Designing a nanobody against a DRBM domain-containing protein from an unclassified Janthinobacterium

Target sequence: MSSSNYKYRSLQIEVSLSSYGRGWLAEYSIGGGPFQRCDGRPHRNQELAMNEGKSAAQARVDSMLALTPPLSV

Starting nanobody, numbered sequentially along the chain: QVQLVESGGGLVQAGGSLRLSCAASGSIYGLLFTGWYRQAPGKERELVAAIYVDGITNYADSVKGRFTISRDNAKNTVYLQMNSLKPEDTAVYYCNFIRIDRRTRSIDLYDYWGKGTPVTVSS

Backbone model:
């Protein structure tokens, strides 16, 4: 239903929300890969869920880019 | 030029096991993601299992506990160990590699797919 699609550090991020009980959970995709669910409890507010999804995706991009240094320096 | 070659598919009885392999021809660096998708007749392609550069894995709910993805970085090969197979697992299985090419000012993504390896699970 609700989703956000944007670039962070040149990688495409998609965050998608789904209903879970009486709340919302976020899933995110990095670089067109499979969606990953955020850890933690459902949020009562869609905006909070979306912010959690964005924060989780961006933290993971930072970690992944640290493992893939630039080609030849 | 990178080509992906799947192997290990075939016919197996329910409850049996298969191990799929996907090997990349040529040099690969910057792998962000490697994984397996499957497509049964009349259905859309779906994710089965993936392993990211950071080692974190993702599995479809329908295969959790039965399938295991692994990767041999030295051989640029990804494996899917499929145990306790069910007729519902019958599909063509495709491997997928996504790599990044990081330059000082840009990141380019490259998406590679294999041709697929059929798996049939008989009852």
């Amino acid at each position: 239903m609700s989703s956000s699609n944007y670039k962070y550090r040149s990688l495409q991020i998609e965050v998608s929300l789904s209903s879970y009980g009486r709340g919302w959970l976020a899933e995110y995709s990095i670089g067109g890969g499979p969606f990953q669910r955020c850890d933690g409890r459902p949020h009562r507010n869609q905006e909070l869920a979306m912010n959690e999804g964005k924060s989780a995706a961006q933290a993971r991009v930072d970690s992944m880019l640290a493992l893939t240094p630039p080609l030849s320096v | 030029q990178v080509q992906l070659v799947e192997s290990g598919g075939g016919l197996v009885q329910a409850g049996g096991s298969l191990r799929l392999s996907c090997a990349a021809s040529g040099s690969i660096y910057g792998l962000l993601f490697t994984g397996w998708y499957r497509q049964a007749p009349g259905k859309e392609r779906e994710l089965v299992a993936a392993i990211y550069v950071d080692g974190i894995t993702n599995y479809a709910d329908s295969v959790k506990g039965r399938f295991t993805i692994s990767r041999d970085n030295a051989k640029n090969t990804v494996y899917l160990q499929m145990n306790s197979l069910k007729p519902e697992d019958t599909a063509v299985y495709y491997c997928n590699f996504i790599r990044i090419d990081r330059r000082t000012r840009s990141i380019d993504l490259y998406d590679y797919w294999g041709k697929g390896t059929p798996v049939t699970v008989s009852s």

All structures and outcomes here come from computer prediction, and none has been measured in an experiment.

1. What happens with phenylalanine in place of Tyr52 and arginine in place of Val53, both in the binder's CDR2? The pair is predicted to boost binding. Phe52 lacks the hydroxyl that bonded to the backbone of target Pro34, and rests against target Pro34 and Gln36. Arg53 keeps valine's contacts with target Met64 and Leu67 and adds hydrogen bonds to the Leu67 backbone and Thr68, as a long chain with a polar tip can. Binder Tyr29 also gains a hold on target Thr68 and Pro69. Both substitutions enter the parent sequence.

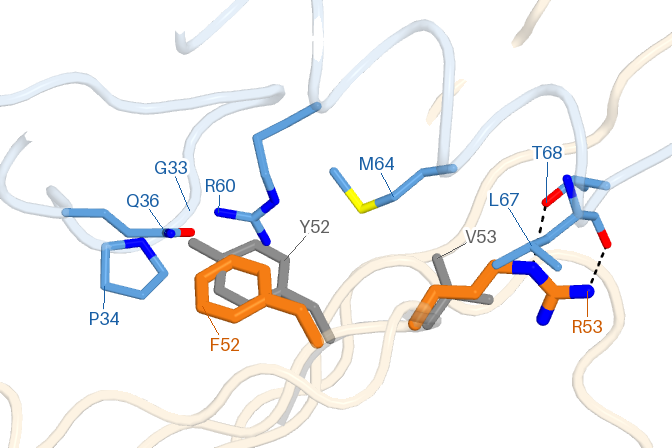
Phenylalanine in place of Tyr52 and arginine in place of Val53 near target Pro34, Gln36, Met64, Leu67 and Thr68, with old side chains gray, new ones orange and target residues blue. Dashes in these pictures mark polar contacts in a single prediction; a bond that most other predictions lack is treated as absent in the text.

2. How does the binder fare with aspartate in place of Ile56 in CDR2 and tryptophan in place of Arg103 in CDR3? It ranks far worse, and the parent sequence stands. Ile56 lay against target Arg60, while Arg103 only grazed target Pro70. Aspartate might seem a natural partner for arginine, but it gives up nonpolar surface, and tryptophan adds considerable bulk. The variant cannot be placed reliably on the target, so either could be responsible.

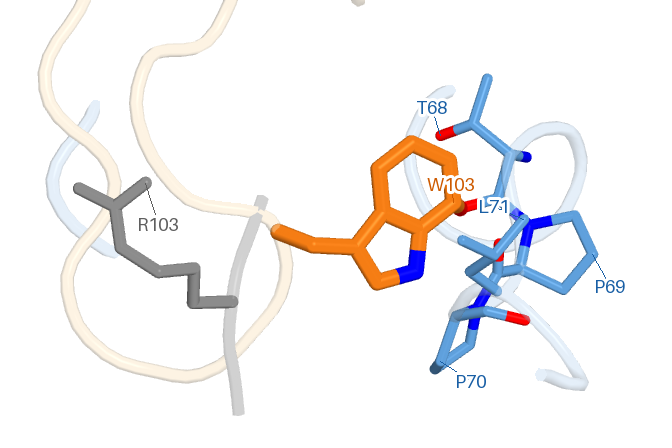
Tryptophan in place of Arg103, beside target Thr68, Pro69, Pro70 and Leu71.

3. What is the effect of proline in place of Tyr29 in the binder's CDR1? This is predicted to weaken binding sharply and is discarded. Tyr29 touched target Thr68 and Leu71 and hydrogen-bonded to the Pro69 backbone. The variant's binding geometry is uncertain, but proline removes the aromatic ring and restricts the backbone, so lost contact or a reshaped loop could explain the drop.

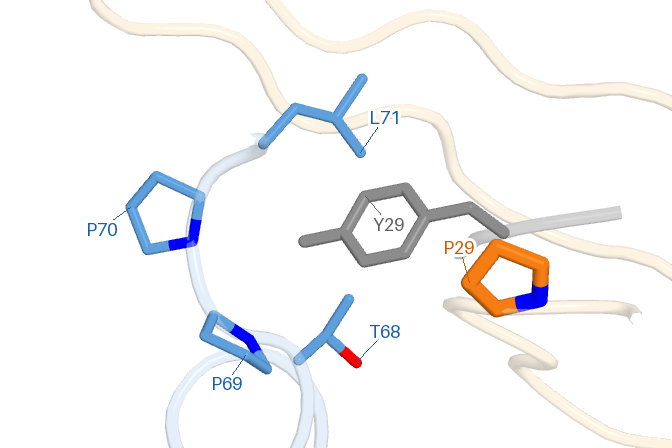
Proline in place of Tyr29, near target Thr68, Pro69 and Leu71.

4. What follows from tyrosine in place of Phe52, restoring the original CDR2 residue? Predicted binding is essentially unchanged, and Phe52 stays. Tyrosine keeps the contact with target Pro34, trades Gln36 for Met64 and hydrogen-bonds to the backbone of target Ile30. Either ring appears to serve. Since the hydroxyl makes so little difference, the gain in round 1 probably came from binder Arg53.

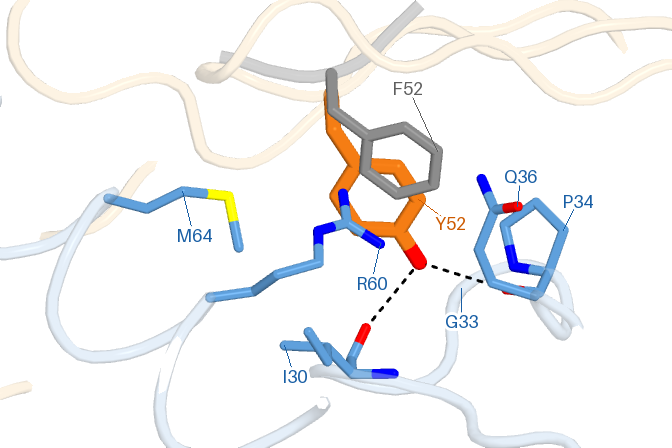
Tyrosine in place of Phe52, with target Ile30, Pro34, Gln36 and Met64.

5. How do isoleucine in place of Leu32 in CDR1 and phenylalanine in place of Asp101 in CDR3 affect the binder? The calculation strongly disfavors them, and neither is kept. Leu32 nestled against target Met64, and Asp101 just brushed target Leu71. Isoleucine branches closer to the backbone than leucine and may fit differently, while phenylalanine replaces a small charged group with a large ring. With no dependable model of this complex, their effects cannot be separated.

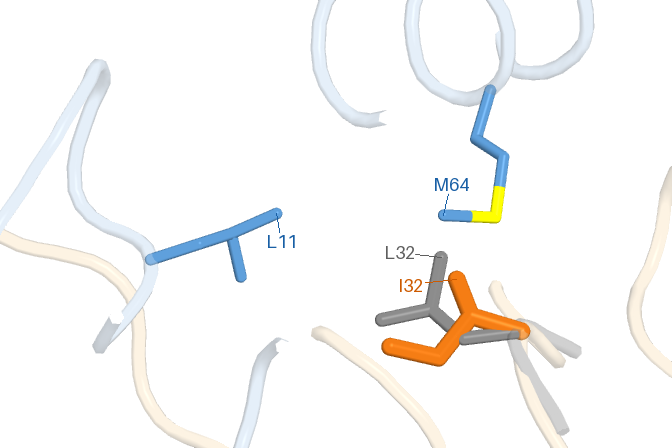
Isoleucine in place of Leu32 near target Leu11 and Met64, with the variant laid onto the earlier design's pose.

6. What comes of isoleucine in place of Arg53 in CDR2 and serine in place of Arg102 in CDR3? The variant is predicted to bind worse and is set aside. Binder Arg53 hydrogen-bonded to target Leu67 and Thr68. Binder Arg102, despite sitting near the like charge of target Arg9, bonded to the backbone of target Leu65, Thr68 and Leu71 and lay along Pro70. The new arrangement is unresolved, but isoleucine has no polar tip and serine has little reach, so either could break these links.

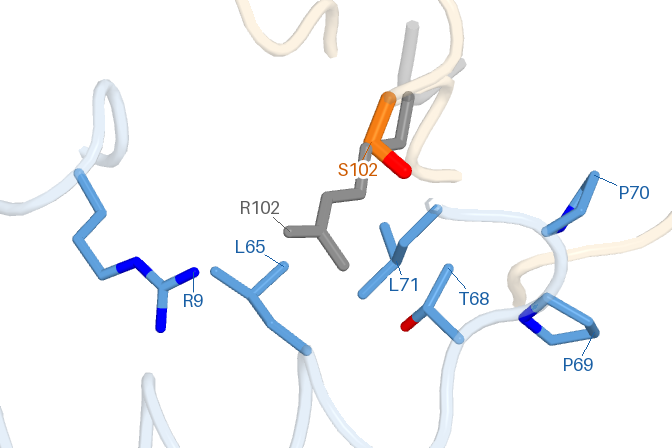
Serine in place of Arg102, with target Arg9, Leu65, Thr68, Pro70 and Leu71.

7. Where do tryptophan in place of Phe52 and arginine in place of Asp54, both in CDR2, leave the binder? It ranks much worse, so the parent sequence is retained. Phe52 sat against target Pro34 and Gln36, and Asp54 formed a salt bridge with target Arg60 while touching Met64. No trustworthy complex emerges. Reversing the charge probably turns attraction into repulsion, though the larger ring may also crowd the site.

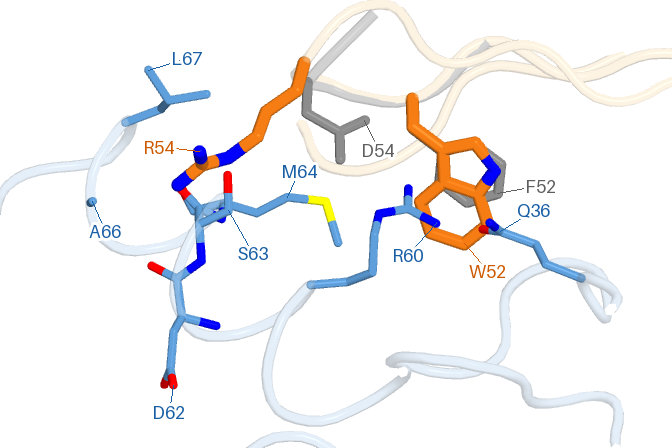
Tryptophan in place of Phe52 and arginine in place of Asp54 near target Gln36, Arg60 and Met64, with the variant laid onto the earlier design's pose.

8. Does leucine in place of Thr104, in the binder's CDR3, alter the prediction? The design ranks about the same, and Thr104 remains. Both side chains only skim target Pro70. Extra nonpolar surface presumably earns little when there is almost nothing to bury it against.

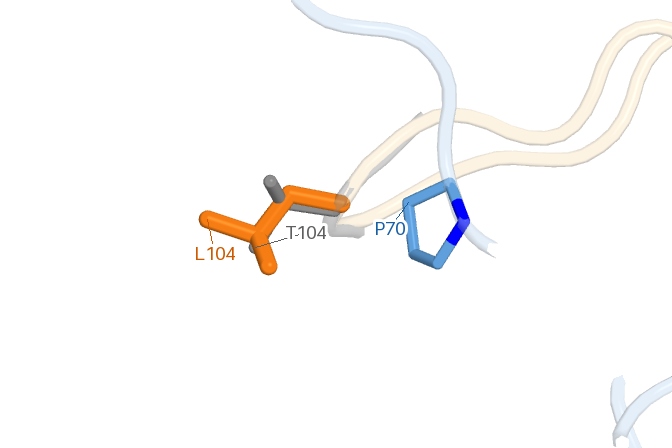
Leucine in place of Thr104, beside target Pro70.

9. What does tyrosine in place of Gly30 do in the binder's CDR1? It is predicted to strengthen binding greatly and joins the parent sequence. Glycine hardly reached target Thr68, whereas the new ring lies against Thr68, Pro69 and Leu71, in the loop following the target's helix. Binder Tyr29 gives up its contacts with Thr68 and Pro69, while binder Arg102 and Leu109 settle against target Thr68 and Leu11, respectively. The ring likely covers surface that glycine left open.

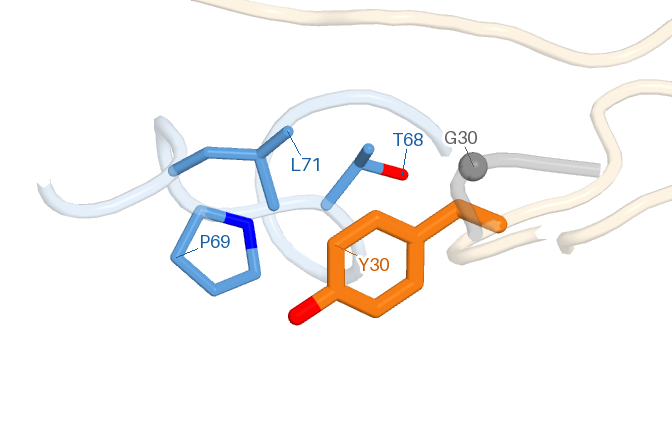
Tyrosine in place of Gly30, with target Thr68, Pro69 and Leu71.

10. What results from isoleucine in place of Ala50 in CDR2 and tyrosine in place of Arg103 in CDR3? The calculation favors the pair, and both are carried forward. Ala50 and Arg103 made only glancing contact with target Pro34 and Pro70, respectively. Now Ile50 presses against Pro34 and Tyr103 against target Leu71. Binder Phe52 leaves Pro34 and gains target Arg60, and binder Leu32 reaches target Leu11. Each substitution matches nonpolar surface to a nonpolar partner, and either or both may supply the gain.

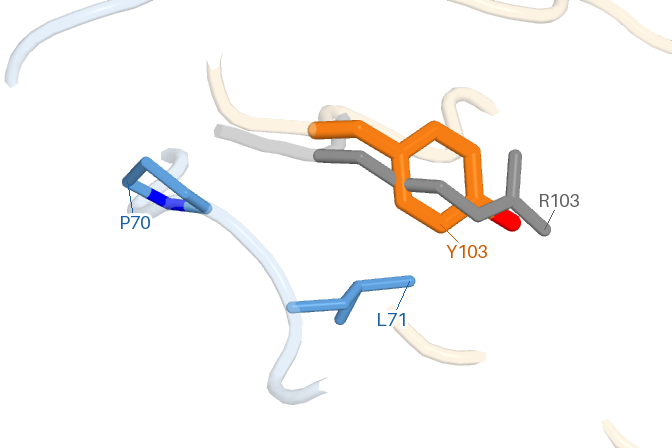
Tyrosine in place of Arg103, near target Pro70 and Leu71.

11. How does the binder respond to isoleucine in place of Leu32 in CDR1 and valine in place of Phe52 in CDR2? Together they are predicted to diminish binding severely, and both are dropped. Leu32 bridged target Leu11 and Met64, and Phe52 spanned target Gln36, Arg60 and Met64. The variant has no well-defined position on the target, but valine is probably too short to replace the ring. Ile32 has now appeared in two poorly ranked variants, though never alone.

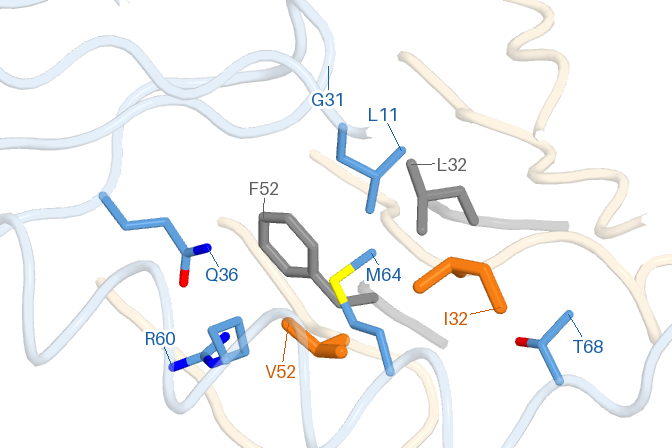
Isoleucine in place of Leu32 and valine in place of Phe52, with target Leu11, Gln36, Arg60 and Met64.

12. What about methionine in place of Ile50 in CDR2 and phenylalanine in place of Arg102 in CDR3? This binder is predicted to bind far worse, leaving the parent sequence as it is. Ile50 covered target Pro34, and methionine is longer and more flexible. Phenylalanine offers bulk but no side-chain hydrogen bonds to replace Arg102's links to the backbone of target Leu65 and Thr68. That loss is a plausible cause, although the model is too uncertain to show it.

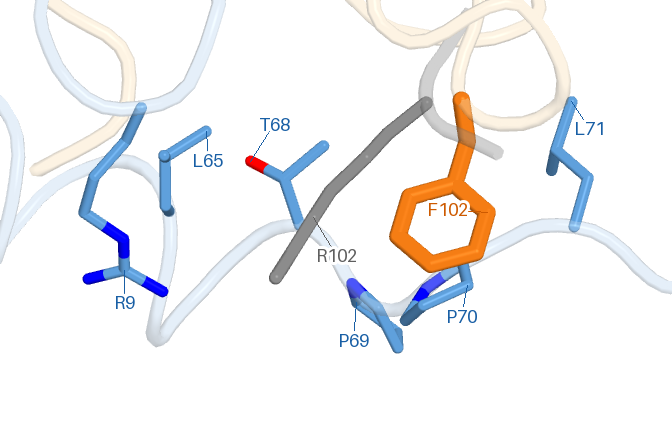
Phenylalanine in place of Arg102 near target Arg9, Leu65, Thr68 and Pro70, with the variant laid onto the earlier design's pose.

13. What is predicted for glycine in place of Arg102 and serine in place of Thr104, both in the binder's CDR3? The pair is heavily disfavored by the calculation and is not adopted. Glycine removes the side chain that lay across target Leu65, Thr68 and Pro70, and may loosen the loop. Thr104 scarcely met target Pro70 and tolerated leucine in round 8. Suspicion therefore falls on losing Arg102, though the substitutions came together and give no reliable structure.

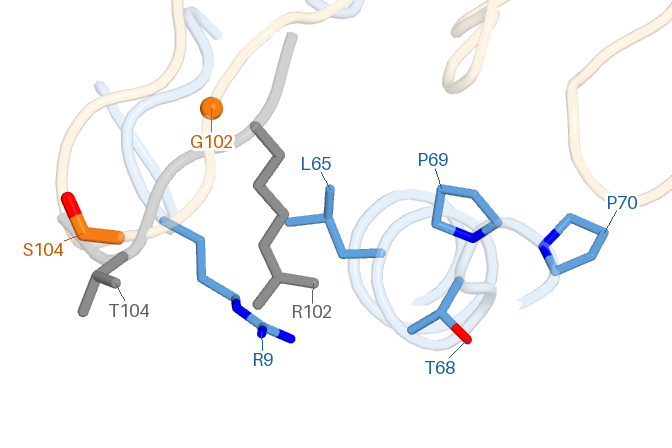
Glycine in place of Arg102 and serine in place of Thr104, near target Arg9, Leu65, Thr68 and Pro70.

14. What happens with glycine in place of Tyr30 in CDR1 and arginine in place of Tyr103 in CDR3, restoring two starting residues? The binder ranks far worse, and both tyrosines stay. Tyr30's coverage of target Thr68 and Pro69 shrinks to a faint touch on Thr68, and Arg103 only brushes the target Leu71 that Tyr103 leaned on. Binder Tyr29 regains its hold on Thr68 and Pro69, apparently without making up the loss. This agrees with round 9 but does not establish Tyr103's own share.

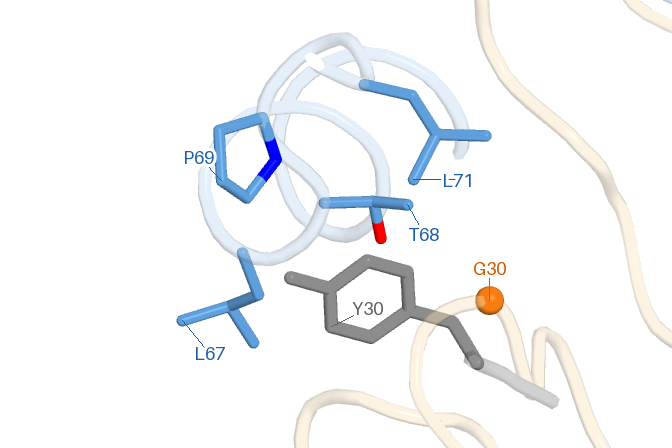
Glycine in place of Tyr30, with target Thr68, Pro69 and Leu71.

15. How does threonine in place of Arg53, in the binder's CDR2, compare? It is predicted to weaken binding, so Arg53 is kept. Threonine still touches target Met64 but loses the contact with Leu67 and the hydrogen bonds to the Leu67 backbone and Thr68. Polarity alone seems insufficient. Valine, isoleucine and threonine all lack arginine's reach, which suggests that length matters here.

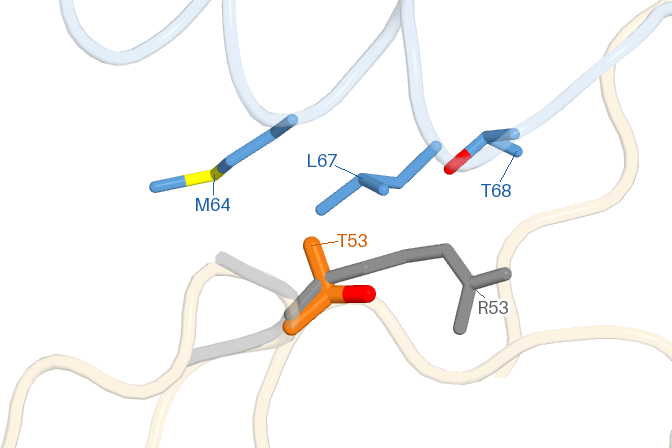
Threonine in place of Arg53, with target Met64, Leu67 and Thr68.

16. What follows from glutamine in place of Tyr30 in CDR1 and glutamine in place of Phe52 in CDR2? Binding is predicted to be much weaker, and the parent sequence is unchanged. Binder Gln30 keeps target Thr68 but loses Pro69. Binder Gln52 hydrogen-bonds to target Gln36 and still meets Met64, but leaves Arg60. Binder Tyr29, Leu32 and Ile107 also lose target Leu71, Leu11 and Leu65, respectively. The new hydrogen bond appears to be poor compensation for the lost aromatic surface.

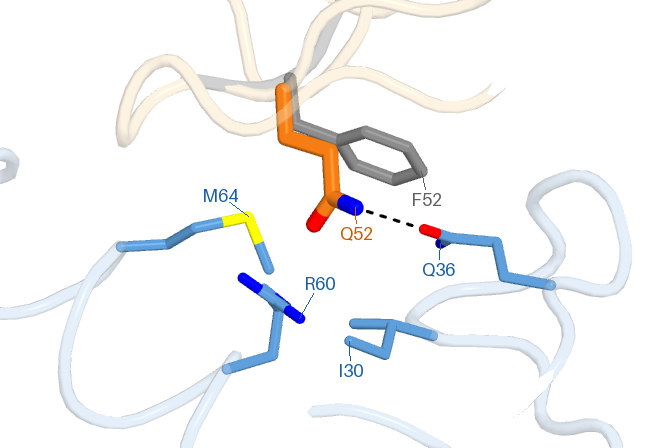
Glutamine in place of Phe52, with target Ile30, Gln36, Arg60 and Met64.

The best design overall comes from round 10. It carries Tyr30, Ile50, Phe52, Arg53 and Tyr103, has a confidently modelled interface, and is predicted to bind far better than the starting nanobody.

Final sequence: QVQLVESGGGLVQAGGSLRLSCAASGSIYYLLFTGWYRQAPGKERELVAIIFRDGITNYADSVKGRFTISRDNAKNTVYLQMNSLKPEDTAVYYCNFIRIDRYTRSIDLYDYWGKGTPVTVSS

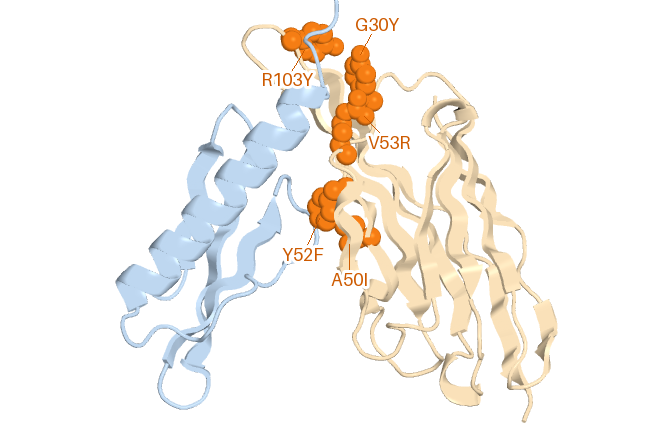
The final complex, with the target pale blue, the binder pale orange and the side chains that differ from the start shown as orange spheres.

Along the target's loop from Thr68 to Leu71, the predictions favor aromatic coverage, most clearly from binder Tyr30, with Tyr29 and Tyr103 alongside. At the end of the target's helix they favor long hydrogen-bond donors: binder Arg53 and probably Arg102, despite nearby target Arg9.

Around target Gln36, Arg60 and Met64, the favored designs have phenylalanine or tyrosine at binder position 52 and an acidic Asp54 facing Arg60. Nonpolar binder residues complete the interface: Phe33, Leu47 and Ile50 at target Pro34, Ile56 at Arg60, and Leu32, Ile107 and Leu109 around Leu11. Binder position 104 accepts either threonine or leucine.

The predictions argue against proline at binder position 29, glycine at 30 and a short side chain at 53. On the less direct evidence of paired substitutions, they also disfavor replacing Arg102, reversing the charge at 54, putting isoleucine at 32, and exchanging the rings at 30 and 52 for smaller or polar side chains.